The target is Cys-tRNA(Pro)/Cys-tRNA(Cys) deacylase: MNKKTNACRILDKQKVNYELREYAWSEDALDALHVAEETGNNPAQIFKTLVLTGDKTGNIVACIPANKTLHLKHLAKISGNKKCELIAVDTLEKLTGYIRGGCSPIGMKKLFPTFIDNSAESLDTILISAGKRGLQIELAPTDLKKVVRAEFAMITEE

The starting design is a 79-residue minibinder: GIQEIVEMFEQNVAELKTILAELKSGKMTNAEADKELERVVDHIFELGKYPEVETSERANELADEILSLQDEIEAVMAQ

Modelled complex:
């Protein structure tokens, strides 16, 4: 099966080193903690991609560890908003081109301001969705930052 | 069929080339280009849902060209 998603096309074009990790999934088992279990990776290394709406800047993207919760107020502050909230799940595909359980921070319909939890800075590699269910990209966090023009920031709750 | 989908991708490529040219020449503002880009990209993503696209060599070539054009347009708008 051709594994070349929009995310992978971008990484290939920019000559970024990455590896693909396949995992089993079902409609009942789409979350990032399931991905950690199926790939045998530490949940702190698996980064879930969340899309939000900020009241001043519009849509923003946050990448945080699977075992962490997003700090909404801090994300709002660092992104230049008074408040931000997660988008409705049924709007995800329209906004990003990706479906739930397969949302990559790379290769969305539009480049949104992107923030990566600063815990990534202490890791040699992280895993993110490759843009479809059952497929993860493993790459250096600094490479992800460059590709999506992200900022590292403390955006998770303790 | 796949032939019709490929022809629609080719039309979308032509539209992206027009957006880029008009943006560079000043005939189109950043706001106008952003709106036109969104419309064309939405159509491209809908076409990409057809399973025949995944295995079509021509469609995959067009997808690579589309990404290059989108990147160029976004870079000009960021100037």
């Amino acid at each position: 099966m051709n594994k070349k998603t929009n995310a992978c096309r971008i990484l290939d074009k920019q000559k970024v080193n990455y590896e693909l990790r396949e995992y089993a999934w079902s409609e009942d088992a789409l979350d990032a903690l399931h991905v950690a279990e199926e790939t045998g990776n530490n949940p702190a290394q698996i980064f879930k991609t969340l899309v939000l709406t900020g009241d001043k800047t519009g849509n923003i993207v946050a990448c945080i560890p699977a075992n962490k919760t997003l700090h909404l107020k801090h994300l709002a502050k660092i992104s230049g908003n008074k408040k931000c909230e997660l988008i409705a799940v049924d709007t995800l595909e329209k906004l990003t081109g990706y479906i739930r359980g397969g949302c990559s921070p790379i290769g969305m319909k539009k480049l949104f301001p992107t923030f990566i939890d600063n815990s990534a800075e202490s890791l040699d590699t992280i895993l993110i969705s490759a843009g479809k269910r059952g497929l993860q990209i493993e790459l250096a966090p600094t490479d992800l930052k460059k590709v999506v023009r992200a900022e590292f920031a403390m955006i998770t709750e303790e | 069929g796949i032939q019709e989908i490929v022809e629609m991708f080719e039309q979308n490529v032509a539209e992206l080339k027009t957006i880029l040219a008009e943006l560079k020449s000043g005939k189109m503002t950043n706001a106008e280009a952003d709106k036109e880009l969104e419309r064309v990209v939405d159509h491209i993503f809908e076409l990409g849902k057809y399973p025949e696209v995944e295995t079509s060599e021509r469609a995959n070539e067009l997808a690579d060209e589309i990404l290059s054009l989108q990147d160029e347009i976004e870079a000009v708008m960021a100037q």

Binder helix 2 lies against target loop residues G97, K109 and K110 and reaches the target's E93. Binder helix 4 meets a target helix bearing R9, I10 and K13. The site is rich in lysine and arginine, which offer charged tips for salt bridges and hydrocarbon stems for packing. Every structure and binding verdict here comes from computation, not experiment.

The binder's D42, in helix 2, forms a salt bridge with target K109. If D42Q goes in, is the complex more or less stable?

Less stable, by prediction, and the model finds no reliable placement for the variant. Glutamine cannot supply the negative charge that probably holds this lysine. The starting design stays.

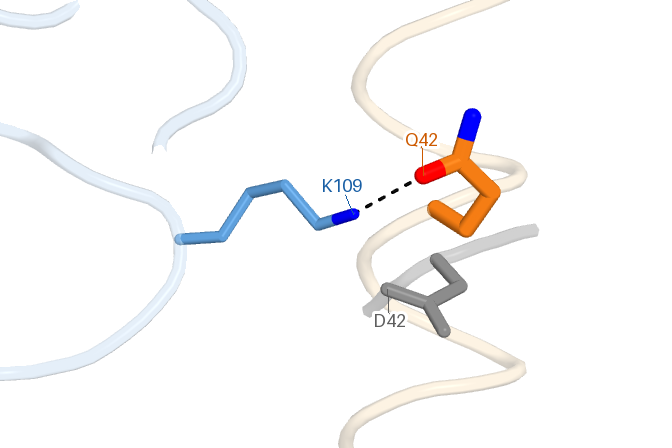
D42Q is shown beside target K109, with the old side chain gray, the new one orange and target residues blue. Dashes in these pictures mark polar contacts in a single prediction; the text follows the consensus of the predictions, so the two can differ.

In binder helix 4, L67 rests against target R9 and I10. Is L67M likely to hurt the interaction?

Yes, it is predicted to hurt, and it is set aside. How the variant docks is uncertain, though flexible methionine may fit here less well than branched leucine.

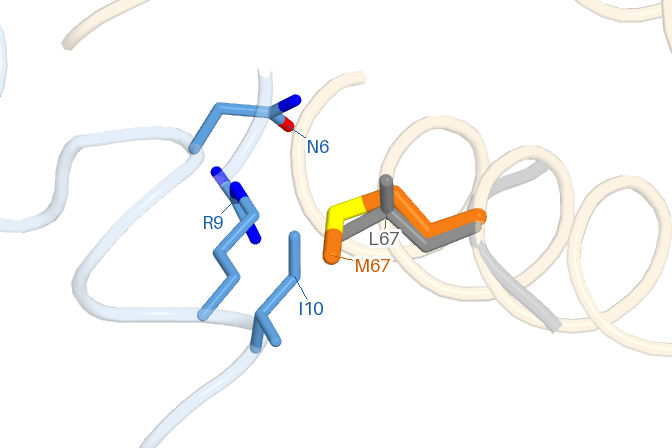
L67M is laid onto the earlier design's pose, near target N6, R9 and I10.

The binder's G48, in helix 2, has no lasting target contact, while its A63, in helix 4, touches target R9. Would you keep G48Q+A63I or drop it?

Keep it; predicted binding improves greatly, making this the best design so far. Q48 hydrogen-bonds to target N6, and I63 lays a larger side chain against R9. Elsewhere, binder E74 gains a hydrogen bond to the backbone of target L111, and binder N60 loses its backbone bond to R9. Both changes plausibly fill unused space, but neither can be credited separately.

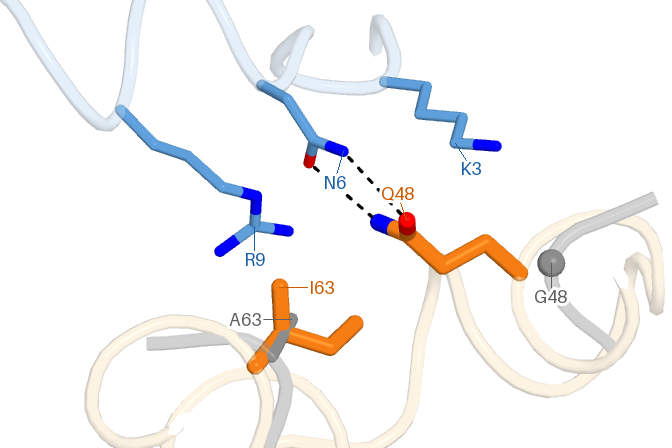
G48Q+A63I is shown with target K3, N6 and R9.

In this design, S68 of helix 4 only grazes target K13. Does S68Q make the complex more or less stable?

The modelled complex is about equally stable, so serine stays. Glutamine also just brushes K13, suggesting that extra reach offers little here.

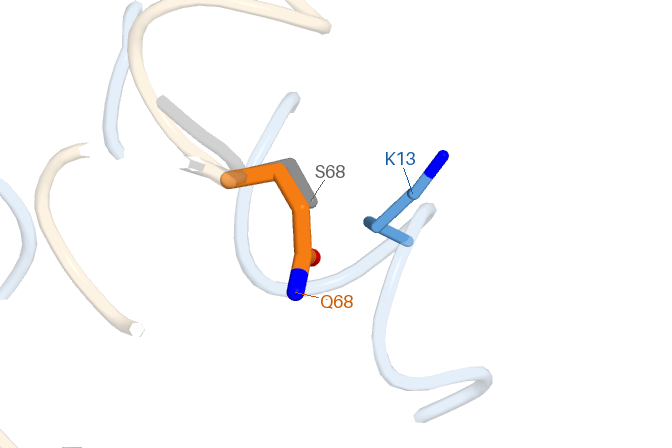
S68Q is shown beside target K13.

Binder D42 pairs with target K109, and E54, in binder helix 3, lies against target K3. Could you say whether D42P+E54Q is likely to hurt?

Yes, it is expected to hurt badly, and neither change is kept. P42 hardly reaches K109, and Q54 has no consistent partner. A new salt bridge from binder E38 to target K110 and a restored backbone bond from binder N60 to target R9 do not compensate. Proline removes a charge and may distort helix 2, although its share of the loss is unknown.

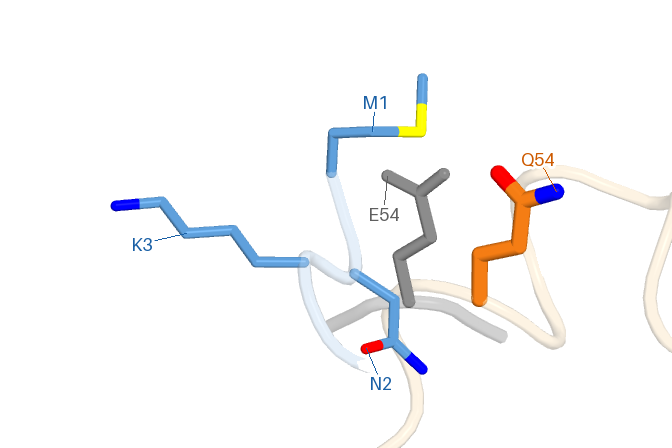
E54Q is shown near target M1, N2 and K3.

The ring of F45, in binder helix 2, sits against target G97 and K109. Would you keep or drop F45E?

Drop it; predicted binding suffers severely, and no dependable pose emerges. A negative charge near lysine sounds attractive, but it probably cannot replace a broad ring lying against the loops.

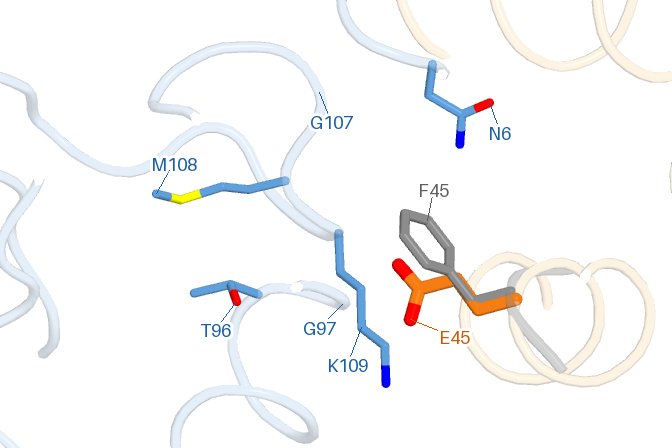
F45E is laid onto the earlier design's pose, among target residues including T96, G97 and K109.

Also in helix 2, binder V41 nestles against target K109. With V41L, is the complex more or less stable?

Less stable in the model, so valine stays. Leucine still meets K109, and binder Q70 gains a hydrogen bond to the backbone of target M108. These contacts do not explain the loss.

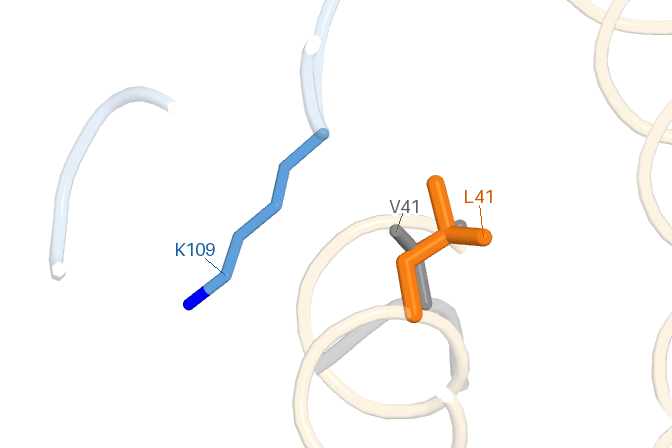
V41L is shown beside target K109.

In binder helix 4, N60 hydrogen-bonds to target R9, and A75 skims target R149. Is N60S+A75L likely to harm the interaction?

No, it is predicted to help, and both changes join the best design so far. S60 keeps a hydrogen bond to R9 and recovers the backbone one, L75 packs against R149, and binder E54 gains a salt bridge with target K3. Serine may let R9 settle closer while leucine covers the stem of R149; either could account for the gain.

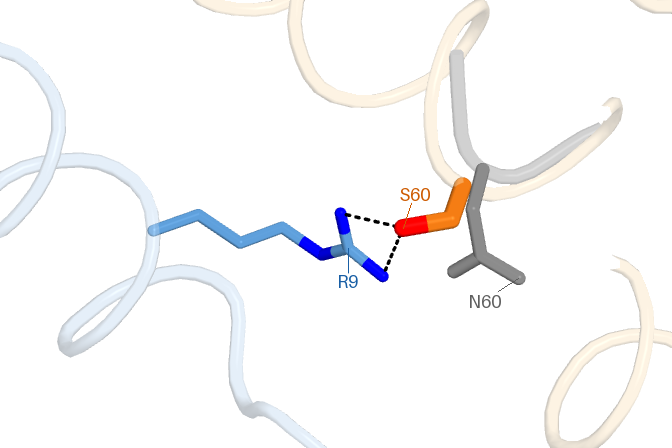
N60S is shown beside target R9.

I44, in binder helix 2, makes no sustained contact with the target. Would you keep I44F or drop it?

Keep it; computed binding improves, and F44 is carried forward. The ring only brushes target N6, which hardly explains the gain. It might fill space or support neighboring binder side chains.

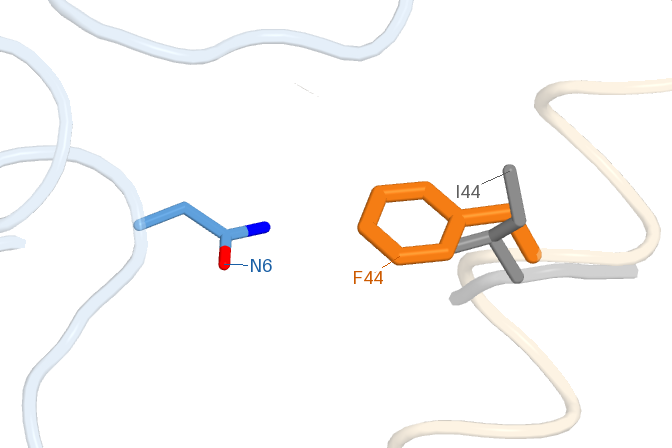
I44F is shown near target N6.

D71, in binder helix 4, makes a salt bridge with target R149. If D71M goes in, does stability rise or fall?

Predicted stability stays about the same, and aspartate remains. Methionine leans on target I10 instead, so new nonpolar contact may offset the lost charge pair.

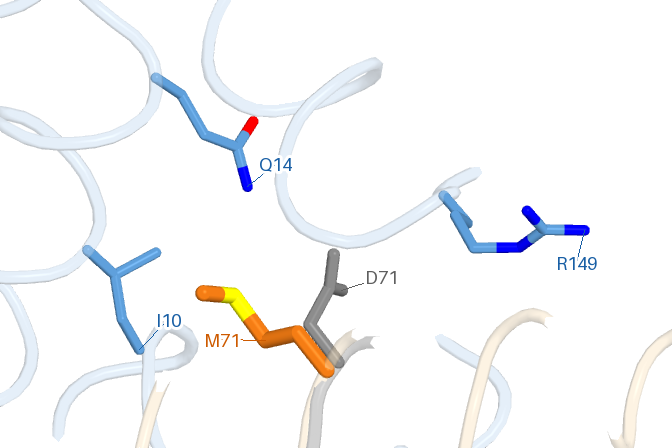
D71M is shown with target I10, Q14 and R149.

Binder E54 rests on target K3, and binder L67 now lies against target N6 and R9. Would E54Q+L67M hurt the interaction?

Yes, the predicted loss is large, and the pair is dropped. Q54 still meets K3, and M67 touches target N6, R9 and I10. Binder S68 gains a hydrogen bond to target K13, while binder E74 loses its packing against target L111. The contacts do not clearly account for so large a loss. L67M is unfavorable alone in the starting design, but E54Q may contribute too.

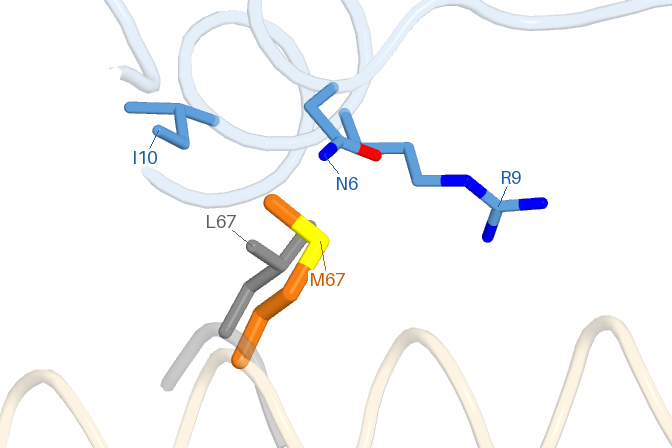
L67M is shown with target N6, R9 and I10.

Binder L75 lies along target R149. Is L75V one to keep or drop?

Either way; predicted binding hardly shifts, and leucine stays. The shorter valine scarcely reaches R149, suggesting that close packing there matters little.

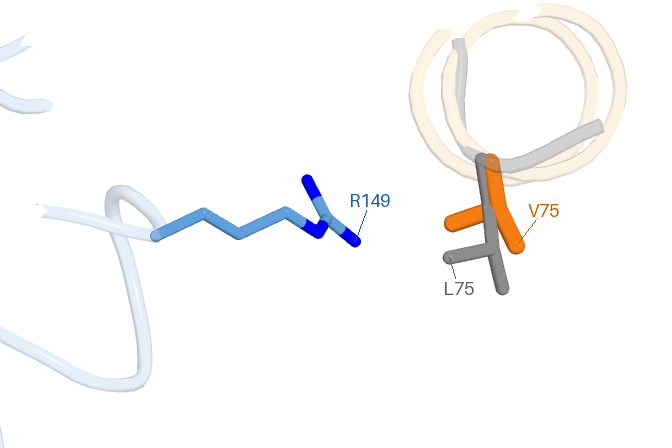
L75V is shown beside target R149.

Binder V41 and F45 both press on target K109, and F45 also covers target G97. Is the complex more or less stable with V41D+F45H?

Far less stable, the model predicts, so neither change is kept. The variant has no trustworthy docked arrangement. Two more polar side chains probably strip away the nonpolar surface that supports the lysine's stem.

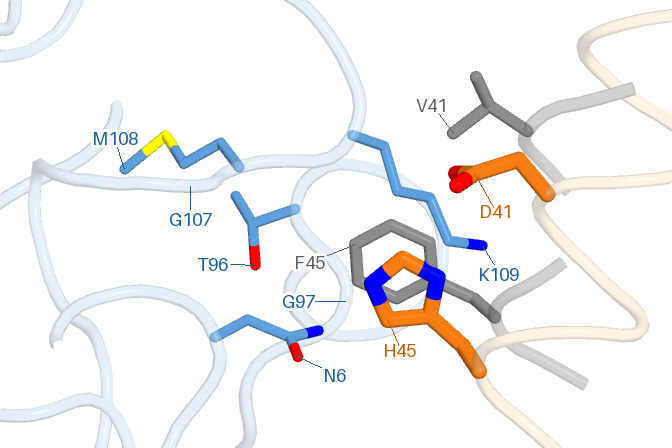
V41D+F45H is shown with target residues including G97, M108 and K109.

Binder D42 supplies the salt bridge to target K109, next to where binder F45 meets that lysine and target G97. Is D42G+F45D likely to hurt?

Yes, it is expected to hurt greatly, and it is discarded. The model cannot place this variant with confidence. An aspartate at 45 apparently cannot make up for losing both the ring and the original charge, and glycine may also loosen the helix.

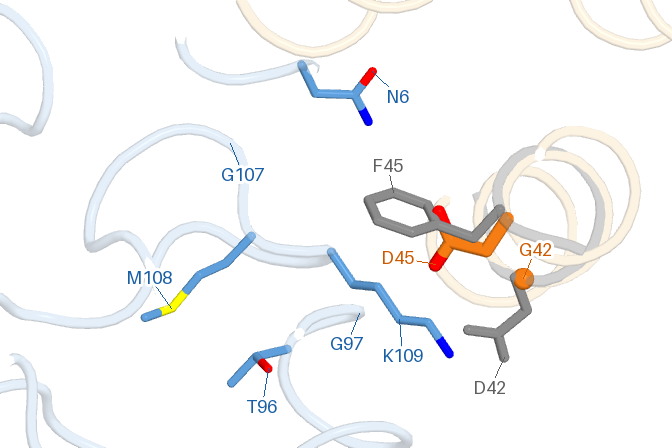
D42G+F45D is laid onto the earlier design's pose, near target residues including G97, G107 and K109.

Binder S60 hydrogen-bonds to target R9, while binder L67 sits against target N6 and R9. Would you keep S60E+L67E?

Drop it; modelled binding suffers heavily. E67 touches R9 and forms salt bridges with it and target K13, but E60 finds no steady partner. Binder D64 loses its salt bridge with R9, and binder Q48 switches its hydrogen bond from N6 to R9. The added charges seem to disrupt an existing network despite complementing the target's charge.

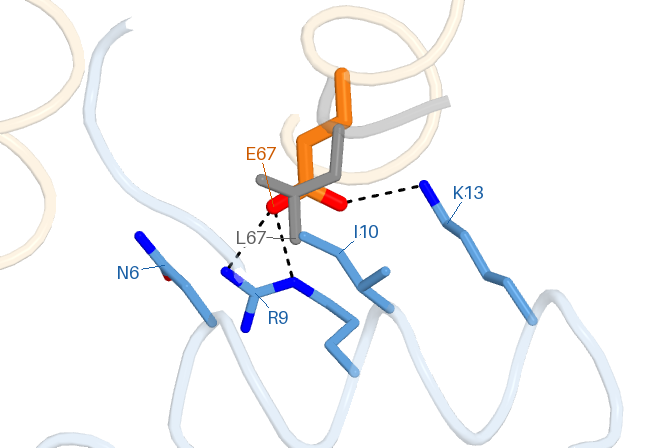
L67E is shown with target N6, R9, I10 and K13.

Binder D71 and L75 both meet target R149, by salt bridge and packing respectively. Does D71M+L75A leave the complex more or less stable?

About equally stable, by prediction, so the best design so far stands. M71 rests on target I10, and A75 only grazes R149. This suggests that R149 is a dispensable partner and hints, without isolating it, that N60S matters more than A75L in their shared gain.

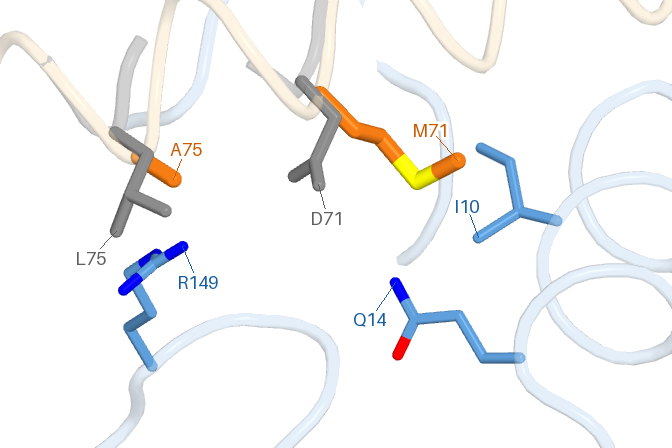
D71M+L75A is shown with target I10, Q14 and R149.

The best design overall carries I44F+G48Q+N60S+A63I+A75L, has a confidently modelled interface, and is predicted to bind far better than the start: GIQEIVEMFEQNVAELKTILAELKSGKMTNAEADKELERVVDHFFELQKYPEVETSERASELIDEILSLQDEIELVMAQ

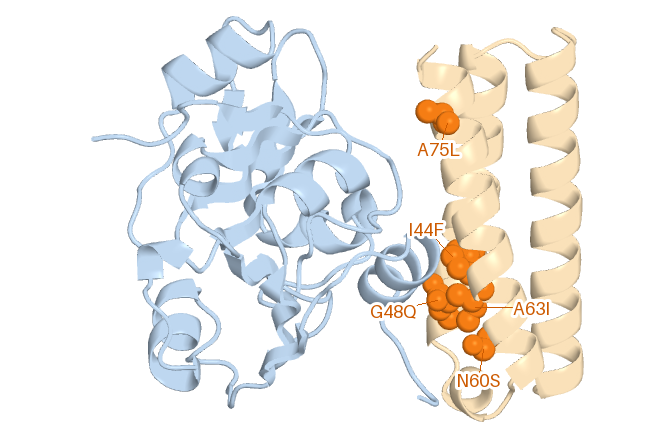
The whole final complex is shown with the target pale blue, the binder pale orange and side chains that differ from the start as orange spheres.

The predictions favor a binder that holds two target residues, K109 and R9, through both packing and polar contacts. Around K109, they favor compact valine at binder position 41, negatively charged aspartate at 42 and a phenylalanine ring at 45. Binder D34, K49 and Q70 add contacts to target K110, E93 and the K109 backbone, respectively, though no variant tests them.

Around target R9 and N6, the favored binder combination is phenylalanine at 44, hydrogen-bonding glutamine at 48, small polar serine at 60 and branched nonpolar side chains at 63 and 67, with the D64 salt bridge intact. Binder positions 68, 71 and 75 tolerate the alternatives tried, while the role of 54 remains unresolved.

The predictions argue against removing the charge at binder position 42, putting leucine at 41 or methionine at 67, and trading packing residues for acidic ones simply because the target site is positively charged.